# Fitting a minibinder to a carrier domain

The binder covered a mostly helical surface of its target, a carrier domain-containing protein. Nonpolar side chains ran through the middle of this patch, bordered by serines, acidic residues and loops. The 93-residue minibinder faced it with a set of β-strands. All structures and binding effects described here were computed rather than measured, so they remain predictions, however plausible.

Target sequence: MKDKVEGIIFAAVDGLSHVLAQPVDCTAGSETALFGAEGQLDSMSLVSLIVSVEEAVEEAFGVAIVLASEKAMSARRSPFASVASLTEHVVTLIGEHAHA

Starting binder: SEDARRDYLLRVRYEEDGRVYQGYAGRLRVEDEDKAKVLVSLRDDDGRRRRINQYEVKAEIIEEDDRLYLSFVDPDDGEIKVYEILGMMAFNQ

The two are predicted to dock like this:
Amino acid sequence: MKDKVEGIIFAAVDGLSHVLAQPVDCTAGSETALFGAEGQLDSMSLVSLIVSVEEAVEEAFGVAIVLASEKAMSARRSPFASVASLTEHVVTLIGEHAHA
Amino acid sequence: SEDARRDYLLRVRYEEDGRVYQGYAGRLRVEDEDKAKVLVSLRDDDGRRRRINQYEVKAEIIEEDDRLYLSFVDPDDGEIKVYEILGMMAFNQ
Repeated sequence: MKDKVEGIIFAAVDGLSHVLAQPVDCTAGSETALFGAEGQLDSMSLVSLIVSVEEAVEEAFGVAIVLASEKAMSARRSPFASVASLTEHVVTLIGEHAHA
Repeated sequence: SEDARRDYLLRVRYEEDGRVYQGYAGRLRVEDEDKAKVLVSLRDDDGRRRRINQYEVKAEIIEEDDRLYLSFVDPDDGEIKVYEILGMMAFNQ
């Protein structure tokens, strides 16, 4: 599951190249910075990424997740900071729906 | 602090012909204050996802009757669109 989710996220990030001034540099792999001080996305690109990931997860896993809950946004460590943190966040949300 | 004029992730609701849709919109303030980017992915009553629409438009947050709305002119048809804001989170750099 985790590897499949990570693949979904990388594909969604790659799809943002149409709207970014520069493609996201993913050579750091799972440590690729997305949003924040070291991040490669602006806020509108992050919104696009969130929506793309929600769509891909629903298609792949049959569950509708909500990435940008109030709890997620108030966390001390943003789930949107890197590919790794976003992957973990998505896996958690899928698990909550799959085991309900 | 001018947090109300920064970037927002919005969870929004839209109703058309008795059907309810929910999704996300983003509002990014640019330097000239005349542009925002609205990205909406909507889900109908059956849970099916509609296509994502992305607009670069002037958009405003309006308060009416203790509710918040995102309002903009849709460049595809020239009509004013009004989405109810169910949740709003400011994104800071």

At the start, binder Leu9 lay against target Val47, Ile50 and Met73. Around it, binder Asp7 and Tyr24 formed hydrogen bonds to target Ser43 and Glu54, respectively, while binder Lys37 rested on target Met44.

## 1. L9F/G47A

The L9F/G47A mutant came out far ahead of the start in the prediction and became the working design. On binder strand 1, Phe9 kept leucine's contacts and also reached target Leu46 and Ala68. Binder loop residue 47 went from grazing target Glu58 to having no steady partner. Binder Arg11 and Arg27 also gained hydrogen bonds to the target. The larger ring probably filled the nonpolar patch better, although the edits were not separated.

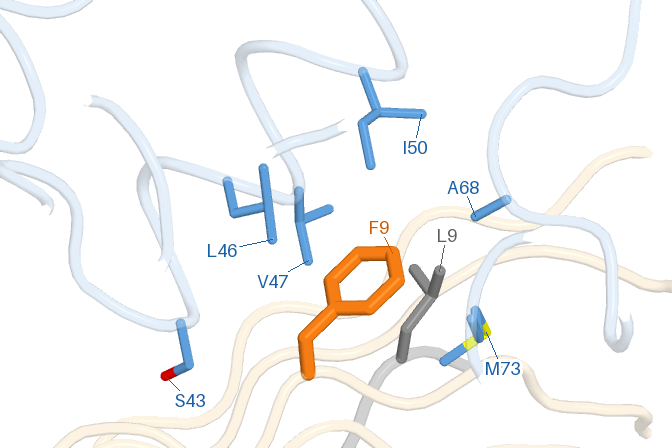
L9F is shown with the old side chain gray, the new one orange, and target residues including Leu46, Val47, Ile50 and Met73 blue. In every panel, a dashed line is a polar contact in that particular model; the text goes by what most predictions agree on, which may be fewer bonds.

## 2. F9L/R50K

F9L/R50K was less likely to bind than the working design, by the model. Returning to leucine gave up target Leu46 and Ala68. On binder strand 4, Arg50 had touched target Val51 and formed salt bridges with Glu54 and Glu55, whereas lysine held no steady contact despite its matching charge. Either loss could have mattered.

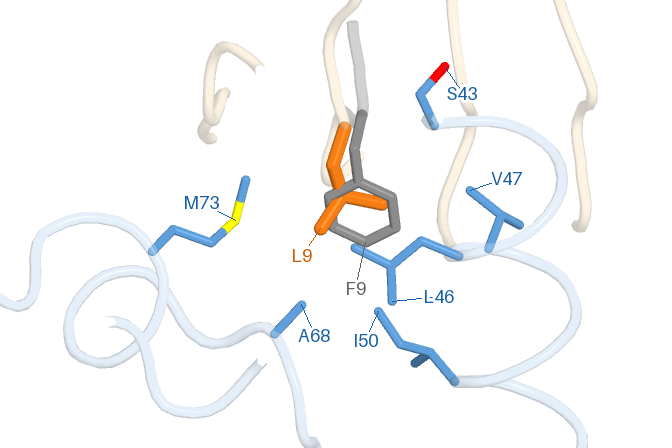
F9L is shown among target Leu46, Val47, Ile50, Ala68 and Met73.

## 3. F9L/K37E

The pair F9L/K37E was computed to be strongly unfavorable. The mutant could not be placed reliably on the target, so its contacts were unknown. Besides removing the ring at binder position 9, it reversed the charge of strand 3's Lys37, which had lain against target Met44. A glutamate there may have suited this acidic target poorly.

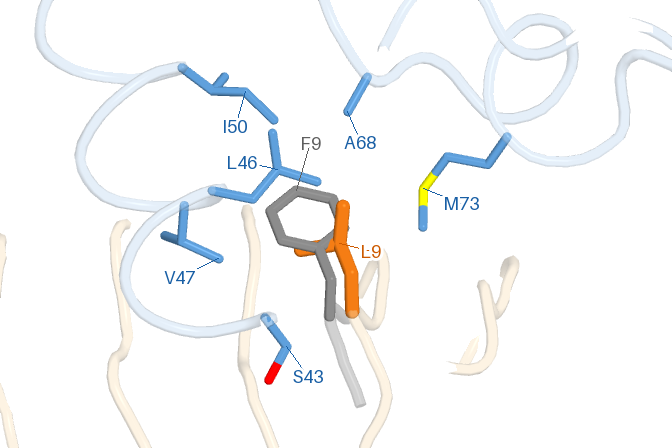
The F9L site is drawn with target Leu46, Val47, Ile50 and Met73.

## 4. R27M/L39K/M89L

By the model, R27M/L39K/M89L was more likely to bind, and it became the working design. On binder strand 3, Lys39 kept leucine's contacts with target Met44 and Val47 while adding hydrogen bonds to Ser48 and the Met44 backbone. Binder Met27 retained a backbone hydrogen bond to target Ser43, and binder Leu89 still met target Phe35, Met73 and Phe80. Binder Asp7 also gained hydrogen bonds to target Ser43. Lysine's nonpolar stem and polar tip plausibly suited the edge of the patch, but its contribution was not isolated.

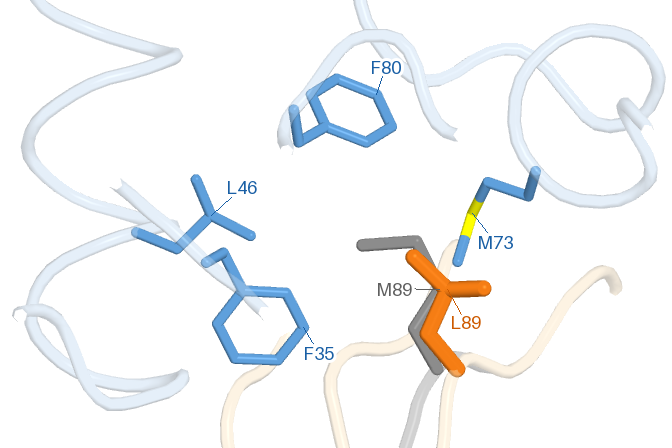
M89L is shown beside target Phe35, Leu46, Met73 and Phe80.

## 5. L28A/R50K

L28A/R50K came out behind in the prediction. On binder strand 2, Leu28 had brushed target Asp42, Ser43 and Met44, and alanine made no lasting contact. This time binder Lys50 kept target Val51 and the Glu54 salt bridge, though it lost arginine's close packing against Glu54. Reduced contact at either site may explain the decline.

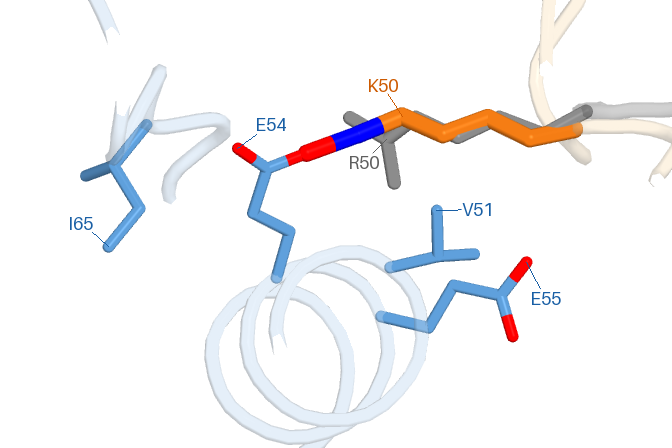
R50K is shown with target Val51, Glu54 and Glu55.

## 6. D7N/V38Y

The D7N/V38Y mutant was computed to be unfavorable. On binder strand 1, Asn7 reproduced aspartate's contacts with target Asp42 and Ser43, hydrogen bonds included. On strand 3, Tyr38 only skimmed target Met44, as valine had. Binder Lys39 lost its hydrogen bond to the target backbone, but the contacts offered no clear explanation.

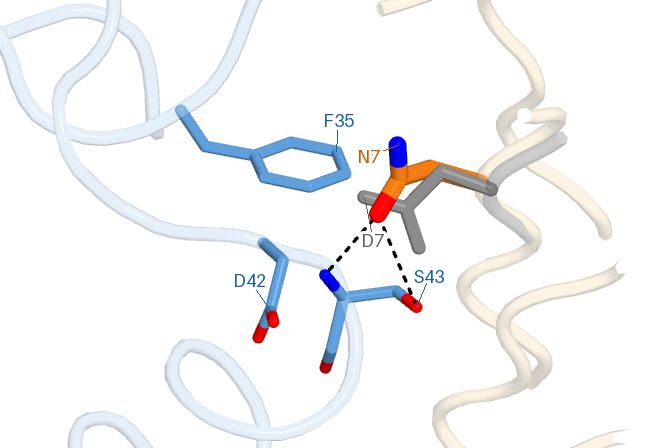
D7N is shown near target Phe35, Asp42 and Ser43.

## 7. F9L/R11L/S41N

With F9L/R11L/S41N, the design was far less likely to bind, by the model. Binder Leu9 lost target Phe35, Val47 and Ala68 while picking up Phe80. The other edited positions had been marginal to the interface; now binder Leu11 met target Ser69 and Glu70, and binder Asn41 met target Val51. These peripheral gains may have failed to offset the missing central ring, or carried costs of their own.

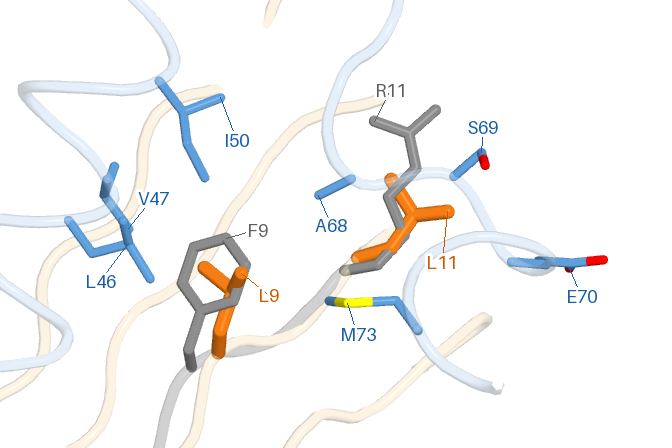
F9L and R11L are shown with target Val47, Ile50, Ala68, Ser69, Glu70 and Met73.

## 8. D7Y/S41Y/F91I

D7Y/S41Y/F91I fell far behind in the prediction. Binder Tyr7 still touched target Asp42 but lost aspartate's hydrogen bonds to Ser43. Binder Tyr41 settled against target Val51, which binder Arg50 no longer contacted, and binder Ile91 added target Phe35 to an existing Gly36 contact. The bulky tyrosines may have disrupted both a polar anchor and the seating of the arginine.

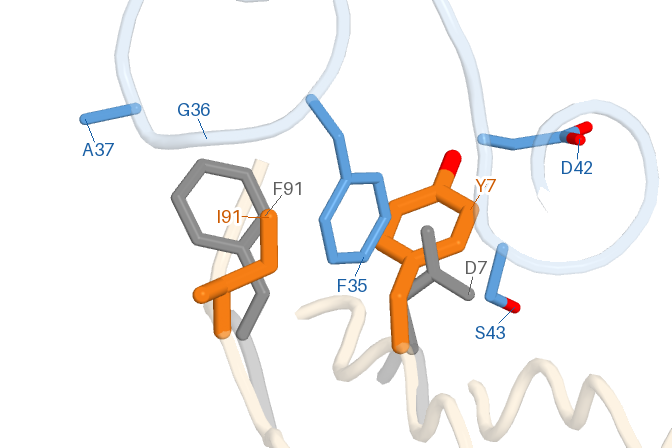
D7Y and F91I are shown with target Phe35, Gly36, Asp42 and Ser43.

## 9. R19K/L89M

R19K/L89M was computed to be about neutral and was not carried forward. Binder position 19, on strand 2, had no steady target partner with either side chain. On strand 7, Met89 touched the same target residues as leucine: Phe35, Met73 and Phe80. The site appeared to accept both, suggesting that M89L had contributed little to mutant 4.

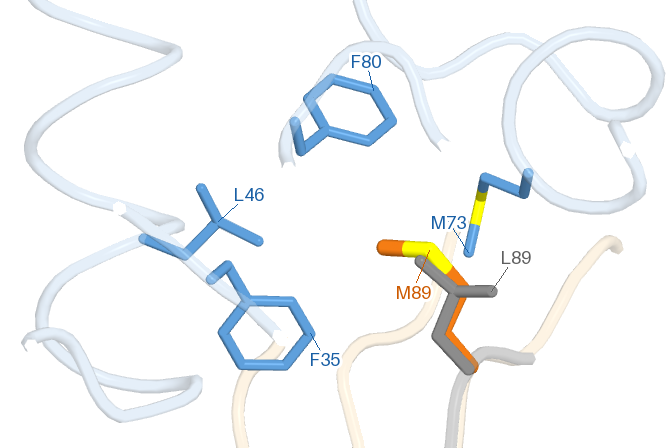
L89M is drawn beside target Phe35, Leu46, Met73 and Phe80.

## 10. Y24V/K37W

The Y24V/K37W mutant came out roughly level in the prediction, leaving the working design unchanged. On binder strand 2, Val24 kept target Val47 but lost Ile50, Ala68 and the hydrogen-bonded Glu54. Binder Trp37 lay against target Met44, as lysine had. Tyrosine's broad contacts thus seemed dispensable here, although the tryptophan or new contacts from binder Phe9 and Arg11 may have compensated.

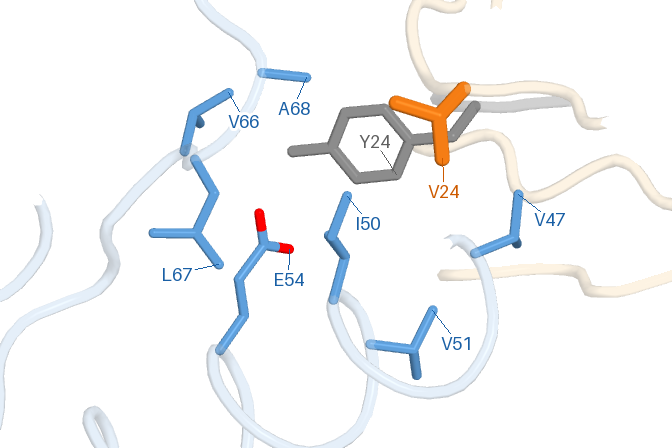
Y24V is shown with target Val47, Ile50, Glu54 and Ala68.

## 11. M27Y/F91V

By the model, M27Y/F91V was about as likely to bind as the working design, which was retained. Binder residue 27 bonded to target Ser43 through its own backbone, which probably explains its tolerance of different side chains. On binder strand 7, Val91 exchanged contact with target Gly36 for Phe35 and a backbone-to-backbone hydrogen bond with Ala37, apparently an even trade.

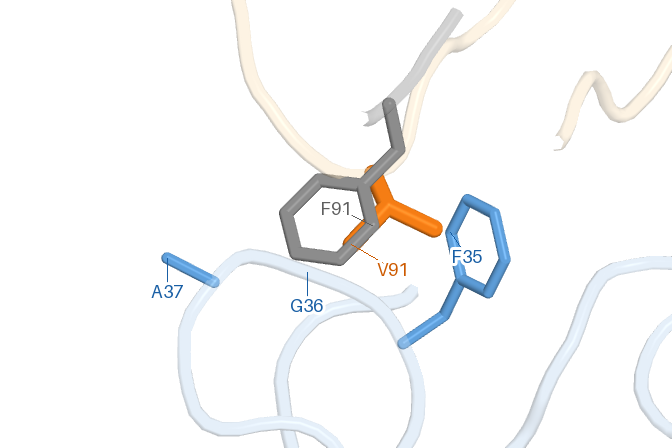
F91V is shown next to target Phe35, Gly36 and Ala37.

## 12. K37L/I52F

K37L/I52F was computed to be highly unfavorable. Both binder positions kept their partners, target Met44 for residue 37 and target Val51 for residue 52 on strand 4. Nearby contacts shifted, and binder Arg50 lost its packing against target Glu54. The larger phenylalanine may have altered how the binder sat, but the contacts did not explain so large a drop.

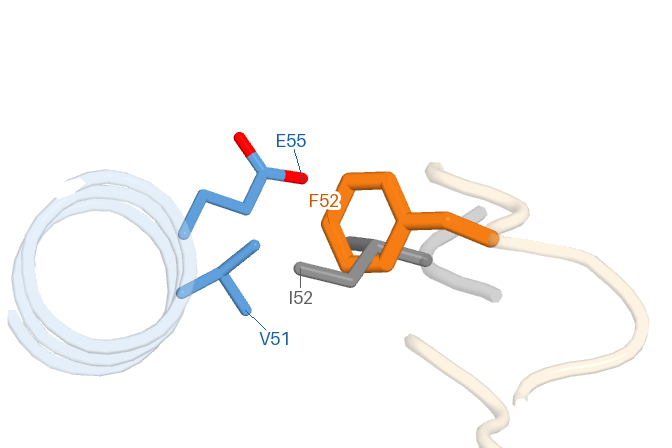
I52F is shown near target Val51 and Glu55, with the old binder laid onto the new pose.

## 13. V30Y/G87W

V30Y/G87W came out ahead in the prediction and became the working design. On binder strand 7, Gly87 had only grazed target Met73, whereas tryptophan spread across Ala68, Ser69, Glu70 and Met73. Binder position 30, on strand 2, made no steady target contact before or after. Binder Leu28 and Leu89 gained contacts, while Asp7 and Phe9 lost some. Covering more surface with the broad indole ring was the likeliest benefit, though an indirect effect of V30Y could not be excluded.

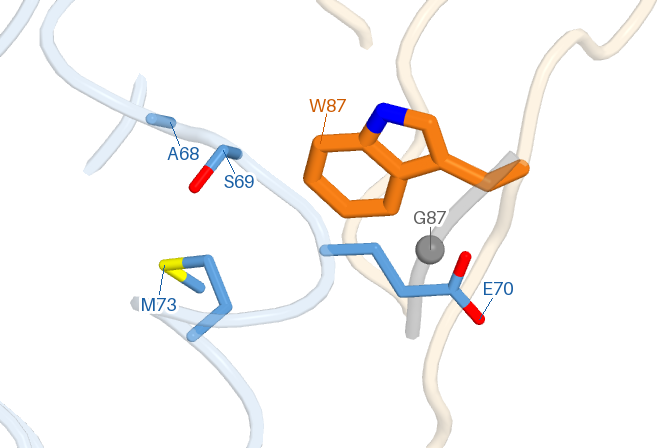
G87W is shown with target Ala68, Ser69, Glu70 and Met73.

## 14. L28R/R50H

The L28R/R50H mutant was less likely to bind, by the model. Binder Arg28 formed a salt bridge with target Asp42 but gave up leucine's contact with Met44. Binder His50 touched target Val51 and Glu55, hydrogen-bonding to the latter through its own backbone, but lost the salt bridges to Glu54 and Glu55. Short and mostly uncharged, histidine probably matched this acidic edge less well, though either edit could have been responsible.

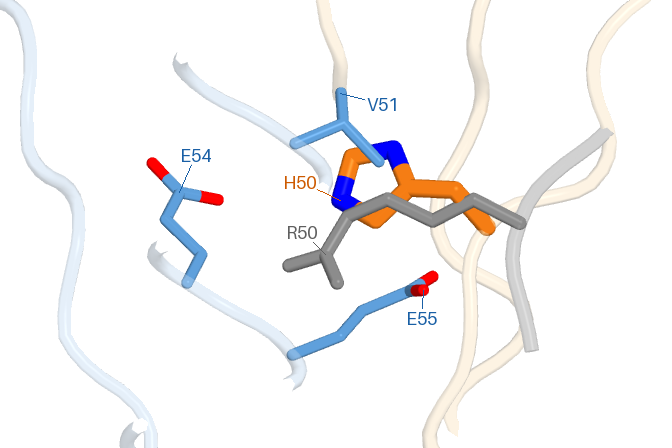
R50H is drawn with target Val51, Glu54 and Glu55.

## 15. G26I/K39N/F91H

In the prediction, G26I/K39N/F91H came out far behind. On binder strand 2, Ile26 pressed against target Met44 and Val47, which glycine had scarcely reached. Binder Asn39 kept target Val47 but lost Met44 and the Ser48 hydrogen bond, and binder His91 kept target Phe35 but lost Met73. Binder Phe9 also lost target Ile50. Crowding at position 26 and poorer nonpolar contact at the other two sites may both have contributed.

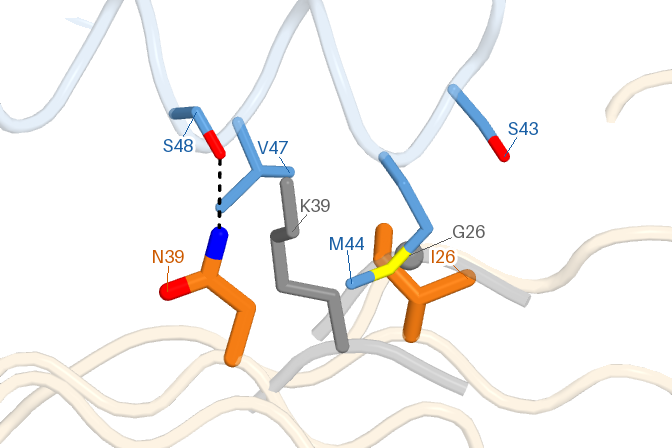
K39N and G26I are shown with target Ser43, Met44, Val47 and Ser48.

## 16. D7L/Q54N

D7L/Q54N was computed to be very unfavorable. Binder Leu7, whose side chain cannot form hydrogen bonds, left target Ser43 and touched Asp42 instead. On binder strand 4, shortening Gln54 to asparagine removed its contact with target Met44. Together, the edits probably loosened the hold on this end of the target helix.

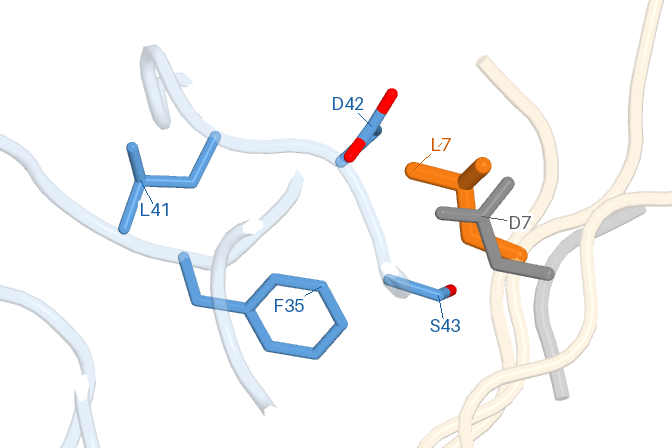
D7L is shown near target Phe35, Leu41, Asp42 and Ser43.

## The final design and what the target favored

The best design overall was mutant 13, carrying L9F/R27M/V30Y/L39K/G47A/G87W/M89L. It came out far ahead of the start in the prediction, with a confidently modelled interface.

Final binder: SEDARRDYFLRVRYEEDGRVYQGYAGMLRYEDEDKAKVKVSLRDDDARRRRINQYEVKAEIIEEDDRLYLSFVDPDDGEIKVYEILWMLAFNQ

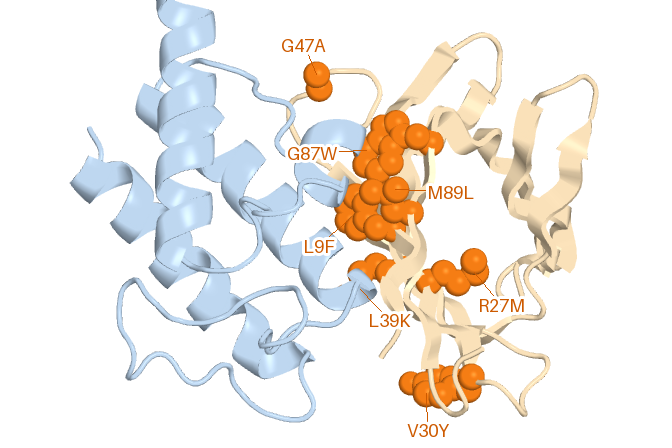
The whole final complex is shown with the target pale blue, the binder pale orange, and side chains that differ from the start as orange spheres.

Because every mutant combined edits, preferences at single positions remain inferences. The predictions favored aromatic coverage of the target's nonpolar center, with binder Phe9 over target Leu46, Val47 and Ile50, and binder Trp87 across target Ala68, Ser69, Glu70 and Met73. At the rim, they favored polar side chains of suitable reach: binder Asp7 at target Ser43, binder Lys39 spanning target Met44 and Ser48, and binder Arg50 at target Glu54 and Glu55. Binder positions 24, 27, 89 and 91 tolerated some nonpolar or aromatic alternatives.

The predictions disfavored combinations that shrank binder Phe9, replaced Asp7 or Arg50, shortened Lys39 or Gln54, put an acid at position 37, or added bulk at positions 26, 41 or 52. Overall, they favored broad rings over the center, surrounded by hydrogen bonds and complementary charges.